# Side-chain preferences of a nanobody against a DUF483 domain-containing protein

A single phenylalanine lies among the aliphatic, polar and charged side chains of a largely helical site on a DUF483 domain-containing protein from the Methanomada group. That site was the target of the nanobody (VHH) designs examined here. None was made or assayed, so all structures and binding effects are predictions.

Target sequence: MNAVESMEEIFKRIIVARNGKSNLNFIGVHIENMDDEIYNYILSRLIRQIDIVKKYNPKVRPAIDPMVSSELGVYSGLDFPEEYGALMGYPKCCIESFKSARFGIDNEHLKEAEEIKKEIKNDILENNKDVKEKVAIIMPSGFIPCSLKCKKAWERNLISIVSYKEYSLIQDLEAELFKELPHFHGAYNEYYEKILLL

Starting nanobody: QVQLVESGGGLVQPGGSLRLSCVDSRSSSGFVLYNWYRQAPGKERELVAALFRDYLAYYADSVKGRFTISRDNAKNTVYLQMRDLKPEDTAVYYCNLNDLTSSKPSPWGQGTQVTVSS

Here is the predicted structure of the unmutated complex.
């Protein structure tokens, strides 16, 4: 599922929750009871974000718009991680890891990043590959995987390694999102988590 | 102001087909989510299908593969093509829209009756 399709699935899940058909007992009830004006507003912002993402077609989808995330109860992700993770399309293993108090990139993730760096360095040396082909690990901001090597997260395109060119494209995408969809949530000034590999 | 008029209901045998129409008498922006709901006697209204921009569609599990929502931009008409109809599909069908740029509630039409009976 590409980045645009992933975000369109989130759009559909919000519609499902609004109409009382979700398995989301807490976040779903919030969406169901949401003021029509606020509901229309968050759908409008999400669609505008999707339209911008289509222009860039990134390997990994950005974090959902900060105004949308806020109205979906971003703090409920700490209290209702299974529901939030299901809404965002996160793997069950990553949701379970988050539920065990792994609320951010930690030392185990950093060890995994160092392992990945070593693997790439060896591959470059053995196969004469360009150092600019694998410059960073990219994830949506706020997604905390059970491991940077999680097969399901990679298969769902929630984690990827990007080239210098792709990294630059992501920075341009972030700049356009910030410009065209302004917000005032200081804690969500980024759309991507970036772990440099060089 | 939005005016929605449903049509195309009727009596049909199980396994039959109907196409419901919903005419929006006014122009709509590209920020409109079109919905088909149904309400059987003694039951709550339920969302059957939704469409955004002629391609992004949602379907209730009970109708997936049998119903298709579509829009004709030239006629400002939204369709619900219903195939392989079952007695459980008997209901009054309503169209409704969410104008994502508006704060006003969407009005409901009078609906169109679909009856599936042998």
């Amino acid at each position: 599922m590409n980045a645009v399709e992933s975000m369109e699935e989130i759009f559909k899940r919000i519609i499902v929750a609004r109409n009382g058909k979700s398995n989301l007992n807490f976040i779903g009830v919030h969406i169901e009871n949401m003021d029509d004006e606020i509901y229309n507003y968050i759908l409008s912002r999400l669609i505008r974000q999707i339209d911008i993402v289509k222009k860039y077609n990134p390997k990994v989808r950005p974090a959902i718009d900060p105004m949308v995330s806020s109205e979906l109860g971003v703090y409920s992700g700490l209290d209702f991680p299974e529901e939030y993770g299901a809404l965002m399309g996160y793997p069950k293993c990553c949701i379970e890891s988050f539920k065990s108090a792994r609320f951010g990139i930690d030392n185990e993730h950093l060890k995994e990043a160092e392992e990945i760096k070593k693997e790439i360095k060896n591959d470059i040396l053995e196969n004469n590959k360009d150092v600019k082909e694998k410059v960073a690990i990219i994830m949506p901001s706020g997604f905390i995987p059970c491991s940077l090597k999680c097969k399901k997260a990679w298969e769902r395109n929630l984690i990827s390694i990007v080239s210098y060119k792709e990294y630059s494209l992501i920075q341009d995408l972030e700049a356009e999102l910030f410009k065209e969809l302004p917000h005032f949530h200081g804690a969500y000034n980024e759309y991507y988590e970036k772990i440099l590999l060089l | 102001q939005v005016q929605l008029v449903e049509s195309g209901g009727g009596l049909v045998q199980p396994g039959g087909s109907l196409r419901l129409s919903c005419v929006d008498s006014r122009s709509s922006s590209g920020f409109v989510l079109y919905n088909w709901y149904r309400q059987a006697p003694g039951k709550e209204r339920e969302l059957v299908a939704a469409l955004f921009r002629d391609y992004l569609a949602y379907y209730a599990d009970s109708v997936k593969g049998r119903f298709t929502i579509s829009r004709d931009n030239a006629k400002n008409t939204v369709y619900l093509q219903m195939r392989d109809l079952k007695p459980e599909d008997t209901a009054v069908y309503y169209c409704n829209l969410n104008d994502l740029t508006s704060s006003k509630p969407s009005p409901w039409g009078q609906g169109t009756q679909v009856t599936v009976s042998s």

Residues were numbered sequentially along each chain, without an antibody scheme. In the starting model, the binder's CDR1 and CDR2 loops covered the target's phenylalanine, Phe11, together with Ile15 and Ile47, and CDR2 also reached several charged residues. CDR3 lay around target Asn40, while the framework met target Asn19 and Lys21. Each candidate was built from, and compared with, the best design so far, called the parent sequence.

## CDR1 and CDR3 along the Asn40 helix

The Phe31→Met candidate was assessed against the starting nanobody, and its predicted binding was better. In CDR1, the phenylalanine had rested on target Ile47 and Arg48, whereas methionine lay against Ile47 and Ser44. Binder Leu100 also reached target Phe11. A flexible nonpolar chain may have followed the helix surface more closely than a rigid ring. The swap was carried forward.

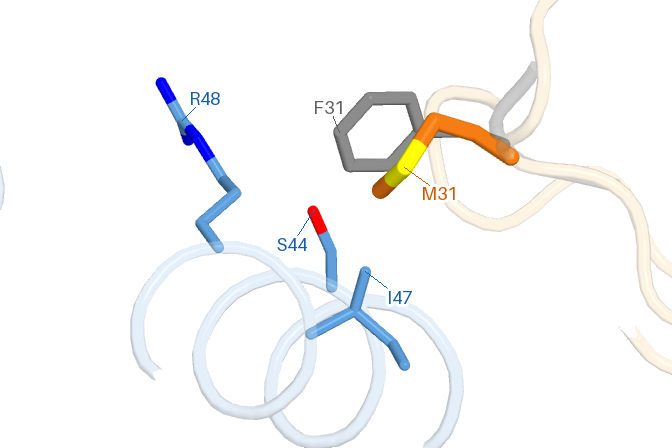
Phe31→Met beside target Ser44, Ile47 and Arg48, with the old side chain in gray, the new one in orange and target residues in blue. Throughout, dashed lines are the polar contacts of just the one model drawn; the description keeps to bonds found in a majority of the models.

The effect of Pro105→Thr on computed binding was positive. The CDR3 proline had only grazed target Asp36, but threonine hydrogen-bonded to target Asn40. Binder Asn98 gained packing on that asparagine, and a backbone hydrogen bond to it passed from binder Ser102 to Ser103. Binder Leu100 left target Phe11 but formed a backbone bond to target Ser44. The new hydroxyl and the removal of proline's constraint may both have helped. Thr105 joined the parent sequence.

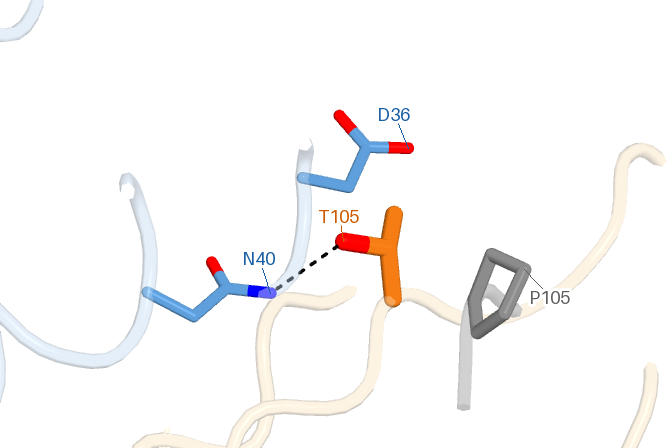
Pro105→Thr with target Asp36 and Asn40.

Thr105→Leu amounted to a large predicted setback. Leucine, lacking a hydroxyl, lost the bond to target Asn40 and merely brushed Asp36. Binder Asn98 and Leu100 stopped packing against Asn40, and Leu100 lost its bond to target Ser44, although binder Ser102 recovered its earlier bond. This suggested that threonine had contributed more than relief from proline.

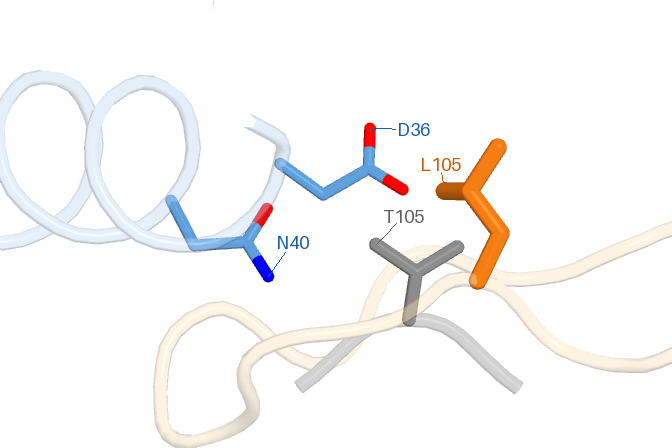
Thr105→Leu with target Asp36 and Asn40.

## CDR2 between Phe11 and Asp51

When Arg53→Tyr was compared with the parent sequence, its modelled binding was about equivalent. Arginine had formed a salt bridge with target Asp51 while lying near the like charge of target Lys54. Tyrosine hydrogen-bonded to Asp51 and leaned against it, and binder Tyr58 gained contact with target Lys12. A neutral donor, free of repulsion, apparently made up for the ion pair. Like every tie, this candidate was not adopted.

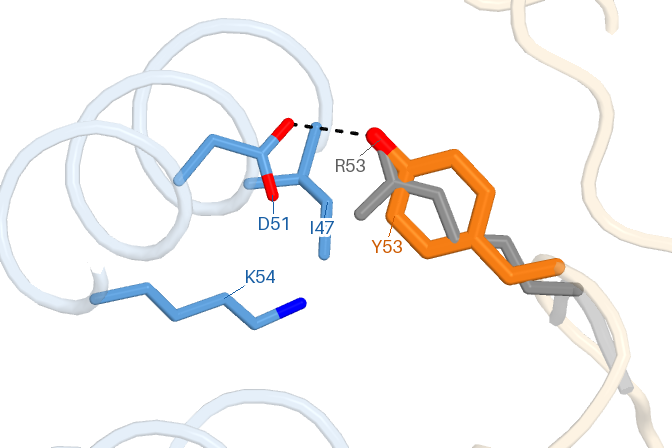
Arg53→Tyr with target Ile47, Asp51 and Lys54.

Arg53→Gly had a negative effect on predicted binding. Glycine made no lasting contact, so the salt bridge to target Asp51 went unreplaced. A new backbone hydrogen bond from binder Ala57 to target Lys12 seemed insufficient compensation.

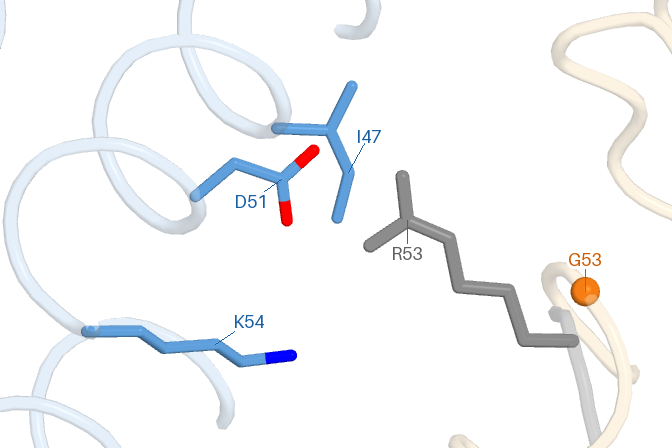
Arg53→Gly with target Ile47, Asp51 and Lys54.

For Tyr58→Ser, the prediction was a neutral change. The ring had lain on target Val16, while serine only skimmed Lys12, Ile15 and Val16. Binder Tyr55 gained packing against target Glu8. Either the ring's contact mattered little or this gain offset its loss.

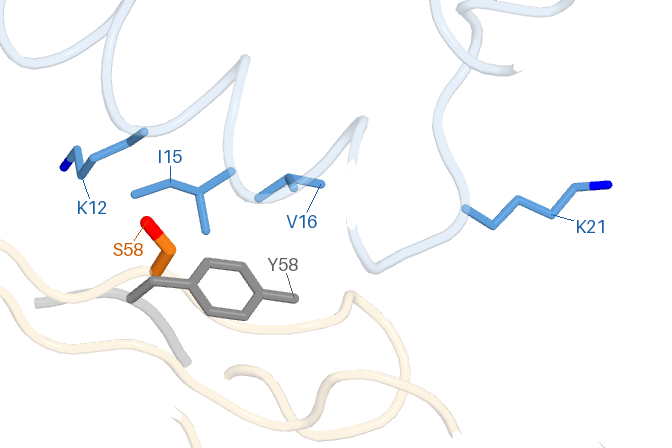
Tyr58→Ser with target Lys12, Ile15, Val16 and Lys21.

Set against the parent sequence, Arg53→Val + Leu56→Glu was predicted to bind worse. Valine lost the bridge to target Asp51. Glutamate exchanged leucine's packing on target Glu8, Phe11 and Lys12 for a salt bridge to Lys12, close to the like charge of target Glu9. Binder Tyr55 settled onto target Glu8, Phe11 and Ile47 but lost its bond to Lys54, and binder Asn98 ceased packing on target Asn40. Abandoning Asp51 was a plausible cost, though the two swaps could not be separated.

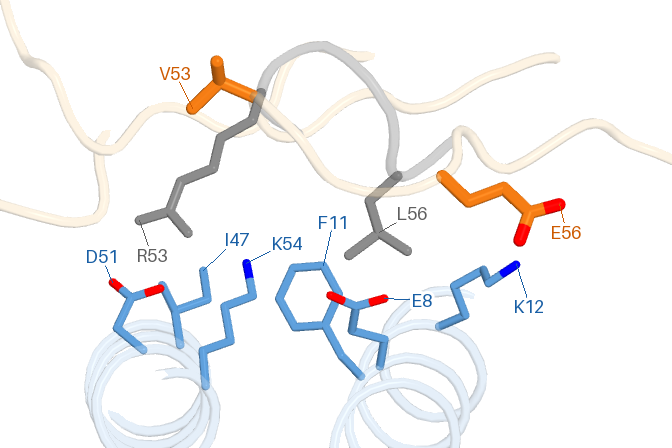
Arg53→Val + Leu56→Glu with target Glu8, Phe11, Lys12, Ile47, Asp51 and Lys54.

The computed effect of Phe52→Leu + Leu56→Val was neutral. Both smaller side chains withdrew from target Phe11: binder Leu52 kept only target Ile47, and Val56 scarcely reached target Lys12. Binder Tyr55 lost its bond to target Lys54 but packed on Phe11 and Glu8 and bonded to the Glu8 backbone, perhaps standing in for its shortened neighbours.

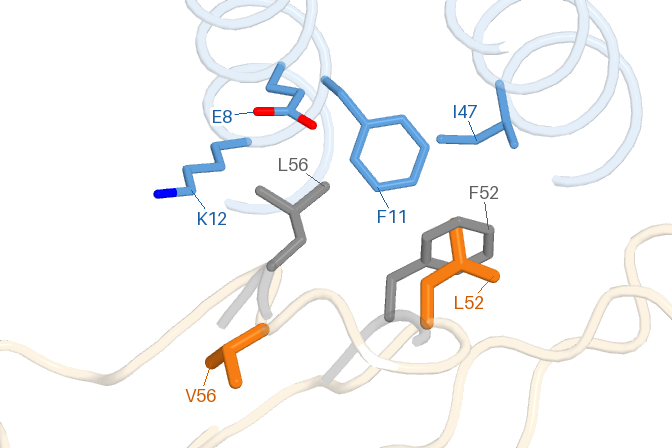
Phe52→Leu + Leu56→Val with target Glu8, Phe11, Lys12 and Ile47.

Arg53→Thr was a major setback in the prediction. Threonine, probably too short to reach target Asp51, held no stable contact, although binder Met31 gained packing on target Arg48. The lost salt bridge fitted the direction of the result, but the contacts did not explain why the penalty exceeded that of glycine.

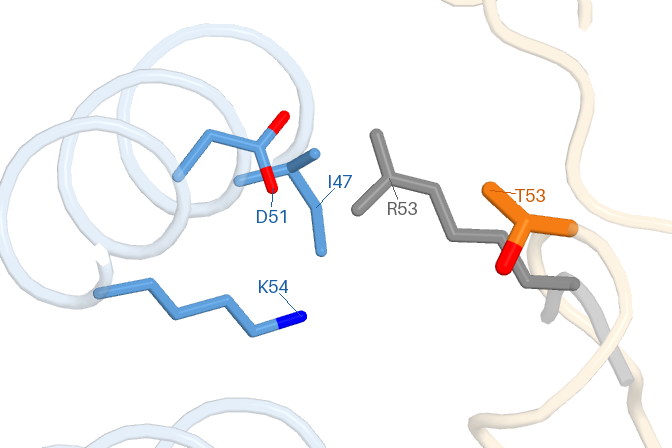
Arg53→Thr with target Ile47, Asp51 and Lys54.

The Leu56→Pro + Ala57→Ile candidate was judged about equal to the parent sequence in modelled binding. Proline gave up all of leucine's packing, and isoleucine brushed target Phe11, Lys12 and Ile15 where alanine had brushed only Lys12. Binder Tyr55 lost its bond to target Lys54. The contacts offered no clear reason why these losses were tolerated.

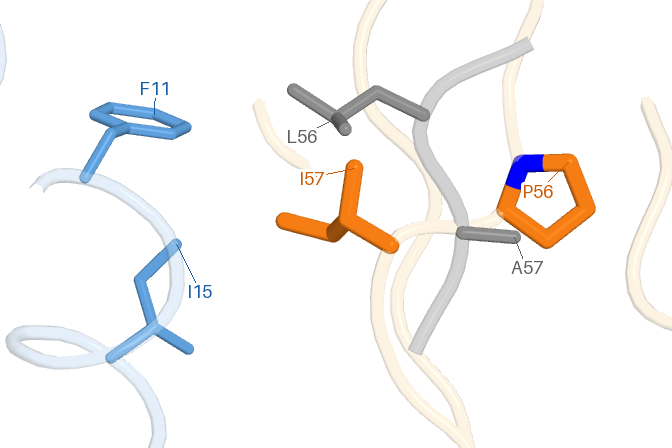
Leu56→Pro + Ala57→Ile with target Phe11 and Ile15, the old binder superimposed on the new pose.

## CDR3 and CDR1 at Asn40, Leu43 and Ile15

The effect of Asn98→Leu on predicted binding was strongly negative. The binder's asparagine had both hydrogen-bonded to and packed against target Asn40. With leucine, no reliable pose emerged, so its contacts could not be read. Since the two residues are of broadly similar size, the missing amide was a likely cause.

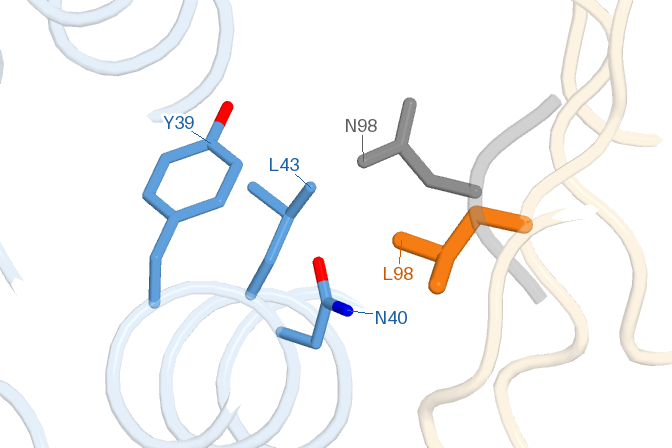
Asn98→Leu with target Tyr39, Asn40 and Leu43.

Leu100→Gln represented a severe computed setback. Leucine had nestled against target Asn40, Leu43 and Ser44, whereas the glutamine candidate could not be placed with confidence. Burying a polar amide beside Leu43 may have cost hydration without supplying a partner in return.

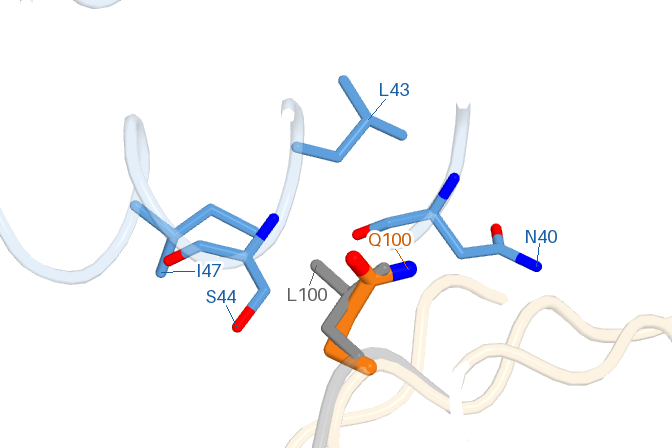
Leu100→Gln with target Asn40, Leu43, Ser44 and Ile47.

Weighed against the parent sequence, Leu100→Tyr was expected to bind far worse. Tyrosine kept leucine's contacts and added target Phe11 and Ile47, while binder Asn98 lost its packing on target Asn40. The contacts alone hardly explained so large a decline, though the ring may have crowded the loop. Touching more of the target did not ensure a better design.

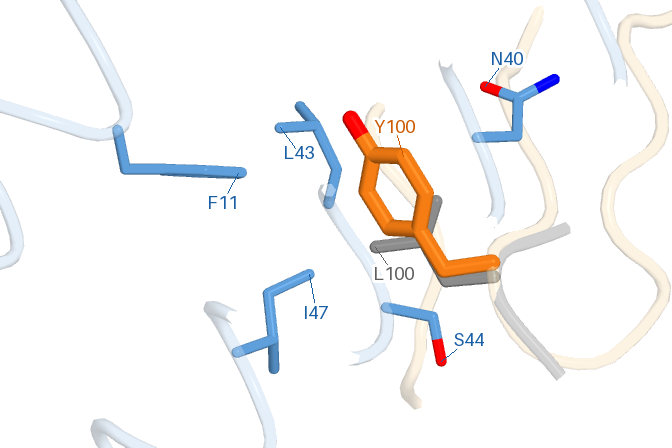
Leu100→Tyr with target Phe11, Asn40, Leu43, Ser44 and Ile47.

Leu33→Glu had a sharply negative effect on modelled binding. This CDR1 leucine had rested on target Ile15, and with glutamate the pose became uncertain. A carboxylate was presumably ill suited to a hydrocarbon surface that could not balance its charge.

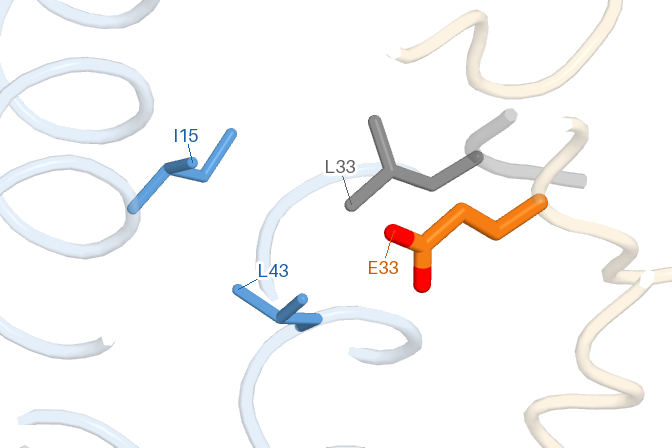
Leu33→Glu with target Ile15 and Leu43.

## Paired positions across the loops

The verdict for Tyr55→Arg + Ser103→Gly was a neutral change in predicted binding. Tyrosine's hydrogen bonds to target Glu8 and Lys54 gave way to a salt bridge with Glu8 and a like charge near Lys54, which may have offset each other. Glycine preserved the bond from binder position 103 to target Asn40, since it ran through the backbone.

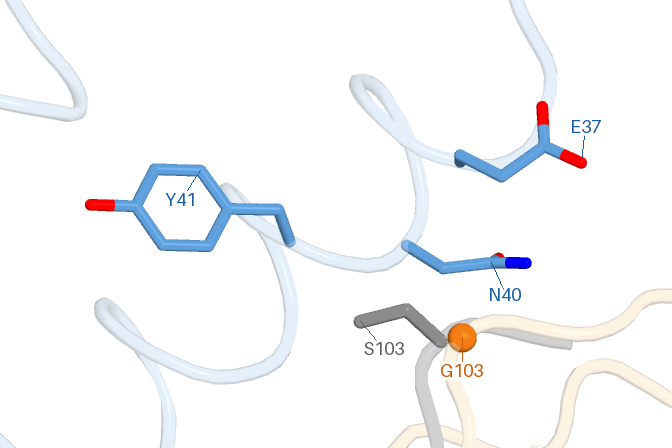
Ser103→Gly with target Glu37, Asn40 and Tyr41.

Leu100→Met + Thr105→Tyr was evaluated against the parent sequence, and its computed binding was much worse. Methionine touched target Phe11 and Leu43 but lost leucine's hold on Asn40 and Ser44. Tyrosine lay on target Asp36 instead of bonding to Asn40. Binder Asn98 lost its packing on Asn40, and binder Ser103 its backbone bond. Neither swap could be blamed alone, but the thinning of contacts around Asn40 probably mattered.

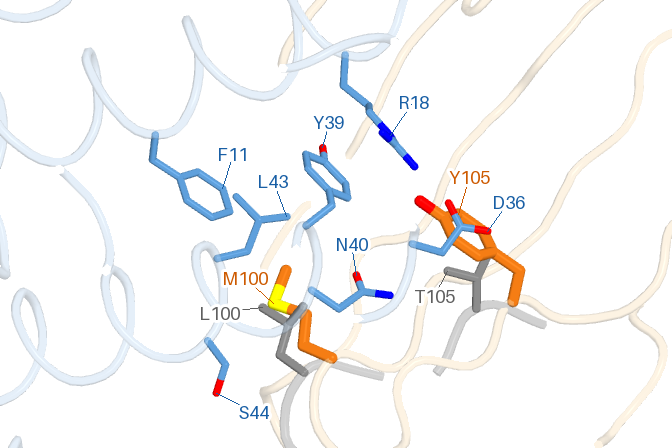
Leu100→Met + Thr105→Tyr with target Phe11, Arg18, Asp36, Tyr39, Asn40, Leu43 and Ser44.

The predicted effect of Val32→Thr + Ser103→His was positive. Binder position 32 made no persistent target contact before or after. Histidine retained serine's backbone bond to target Asn40 and added packing against target Glu37, Asn40 and Tyr41, a mixed surface suited to a polar ring. That was the visible gain, although an indirect contribution from threonine could not be excluded. Both swaps entered the parent sequence.

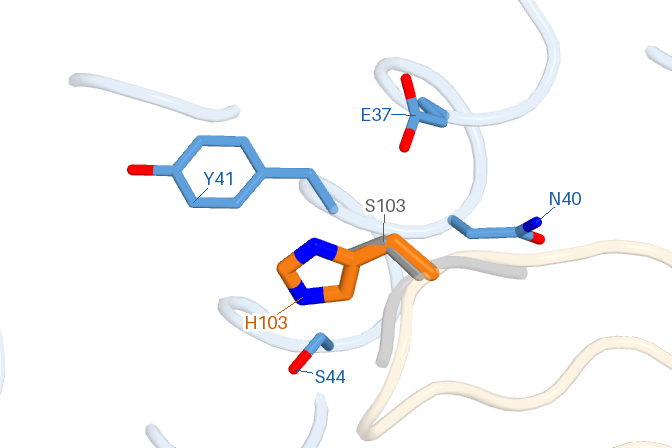
Ser103→His with target Glu37, Asn40, Tyr41 and Ser44.

Arg53→Lys + Ala57→Ile came out as a predicted setback. Lysine kept the salt bridge to target Asp51, and isoleucine formed a backbone bond to target Lys12, which alanine had only grazed. However, binder Phe52 left target Phe11, and binder Tyr55 traded its bond to target Lys54 for packing there and a bond to Asp51. Keeping the salt bridge was therefore not enough, although the loss could not be assigned to either swap.

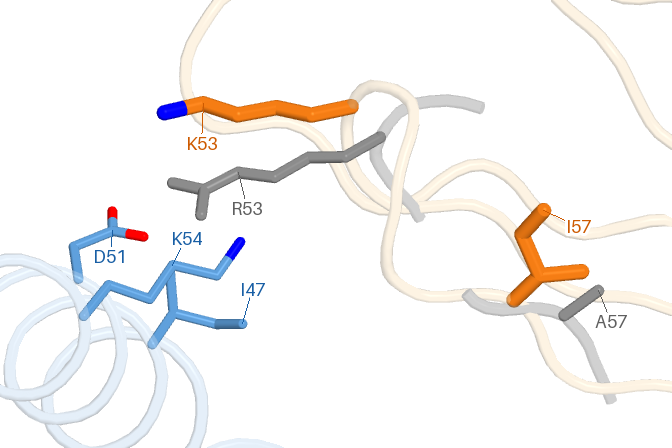
Arg53→Lys + Ala57→Ile with target Ile47, Asp51 and Lys54.

## The interface as a whole

The best design carried Phe31→Met + Val32→Thr + Ser103→His + Pro105→Thr. It was predicted to bind far better than the starting nanobody, and its interface was modelled with confidence.

Final sequence: QVQLVESGGGLVQPGGSLRLSCVDSRSSSGMTLYNWYRQAPGKERELVAALFRDYLAYYADSVKGRFTISRDNAKNTVYLQMRDLKPEDTAVYYCNLNDLTSHKTSPWGQGTQVTVSS

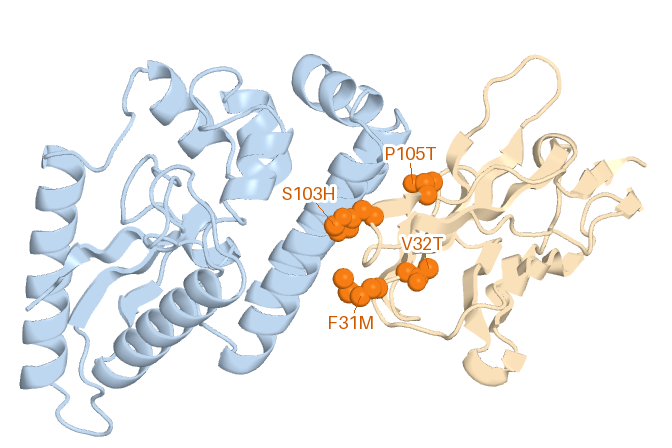
The final complex, with the target in pale blue, the binder in pale orange and side chains differing from the start as orange spheres.

Above all, the predictions favored a CDR3 that surrounded target Asn40: an amide at binder position 98, leucine at 100, a small hydrogen-bonding threonine at 105, and histidine at 103, which was tested only alongside Thr32. In CDR1 they favored nonpolar side chains, with Met31 against target Ile47 and Leu33 against target Ile15. Binder position 53 fared best with arginine or tyrosine, both long enough to bond to target Asp51.

Binder positions 52 and 55 to 58 tolerated several swaps, mostly in pairs, while the framework contacts with target Asn19 and Lys21 persisted but went untested. The predictions disfavored short side chains at binder position 53, glutamate at 33, leucine at 98 or 105, and polar glutamine or bulky tyrosine at 100.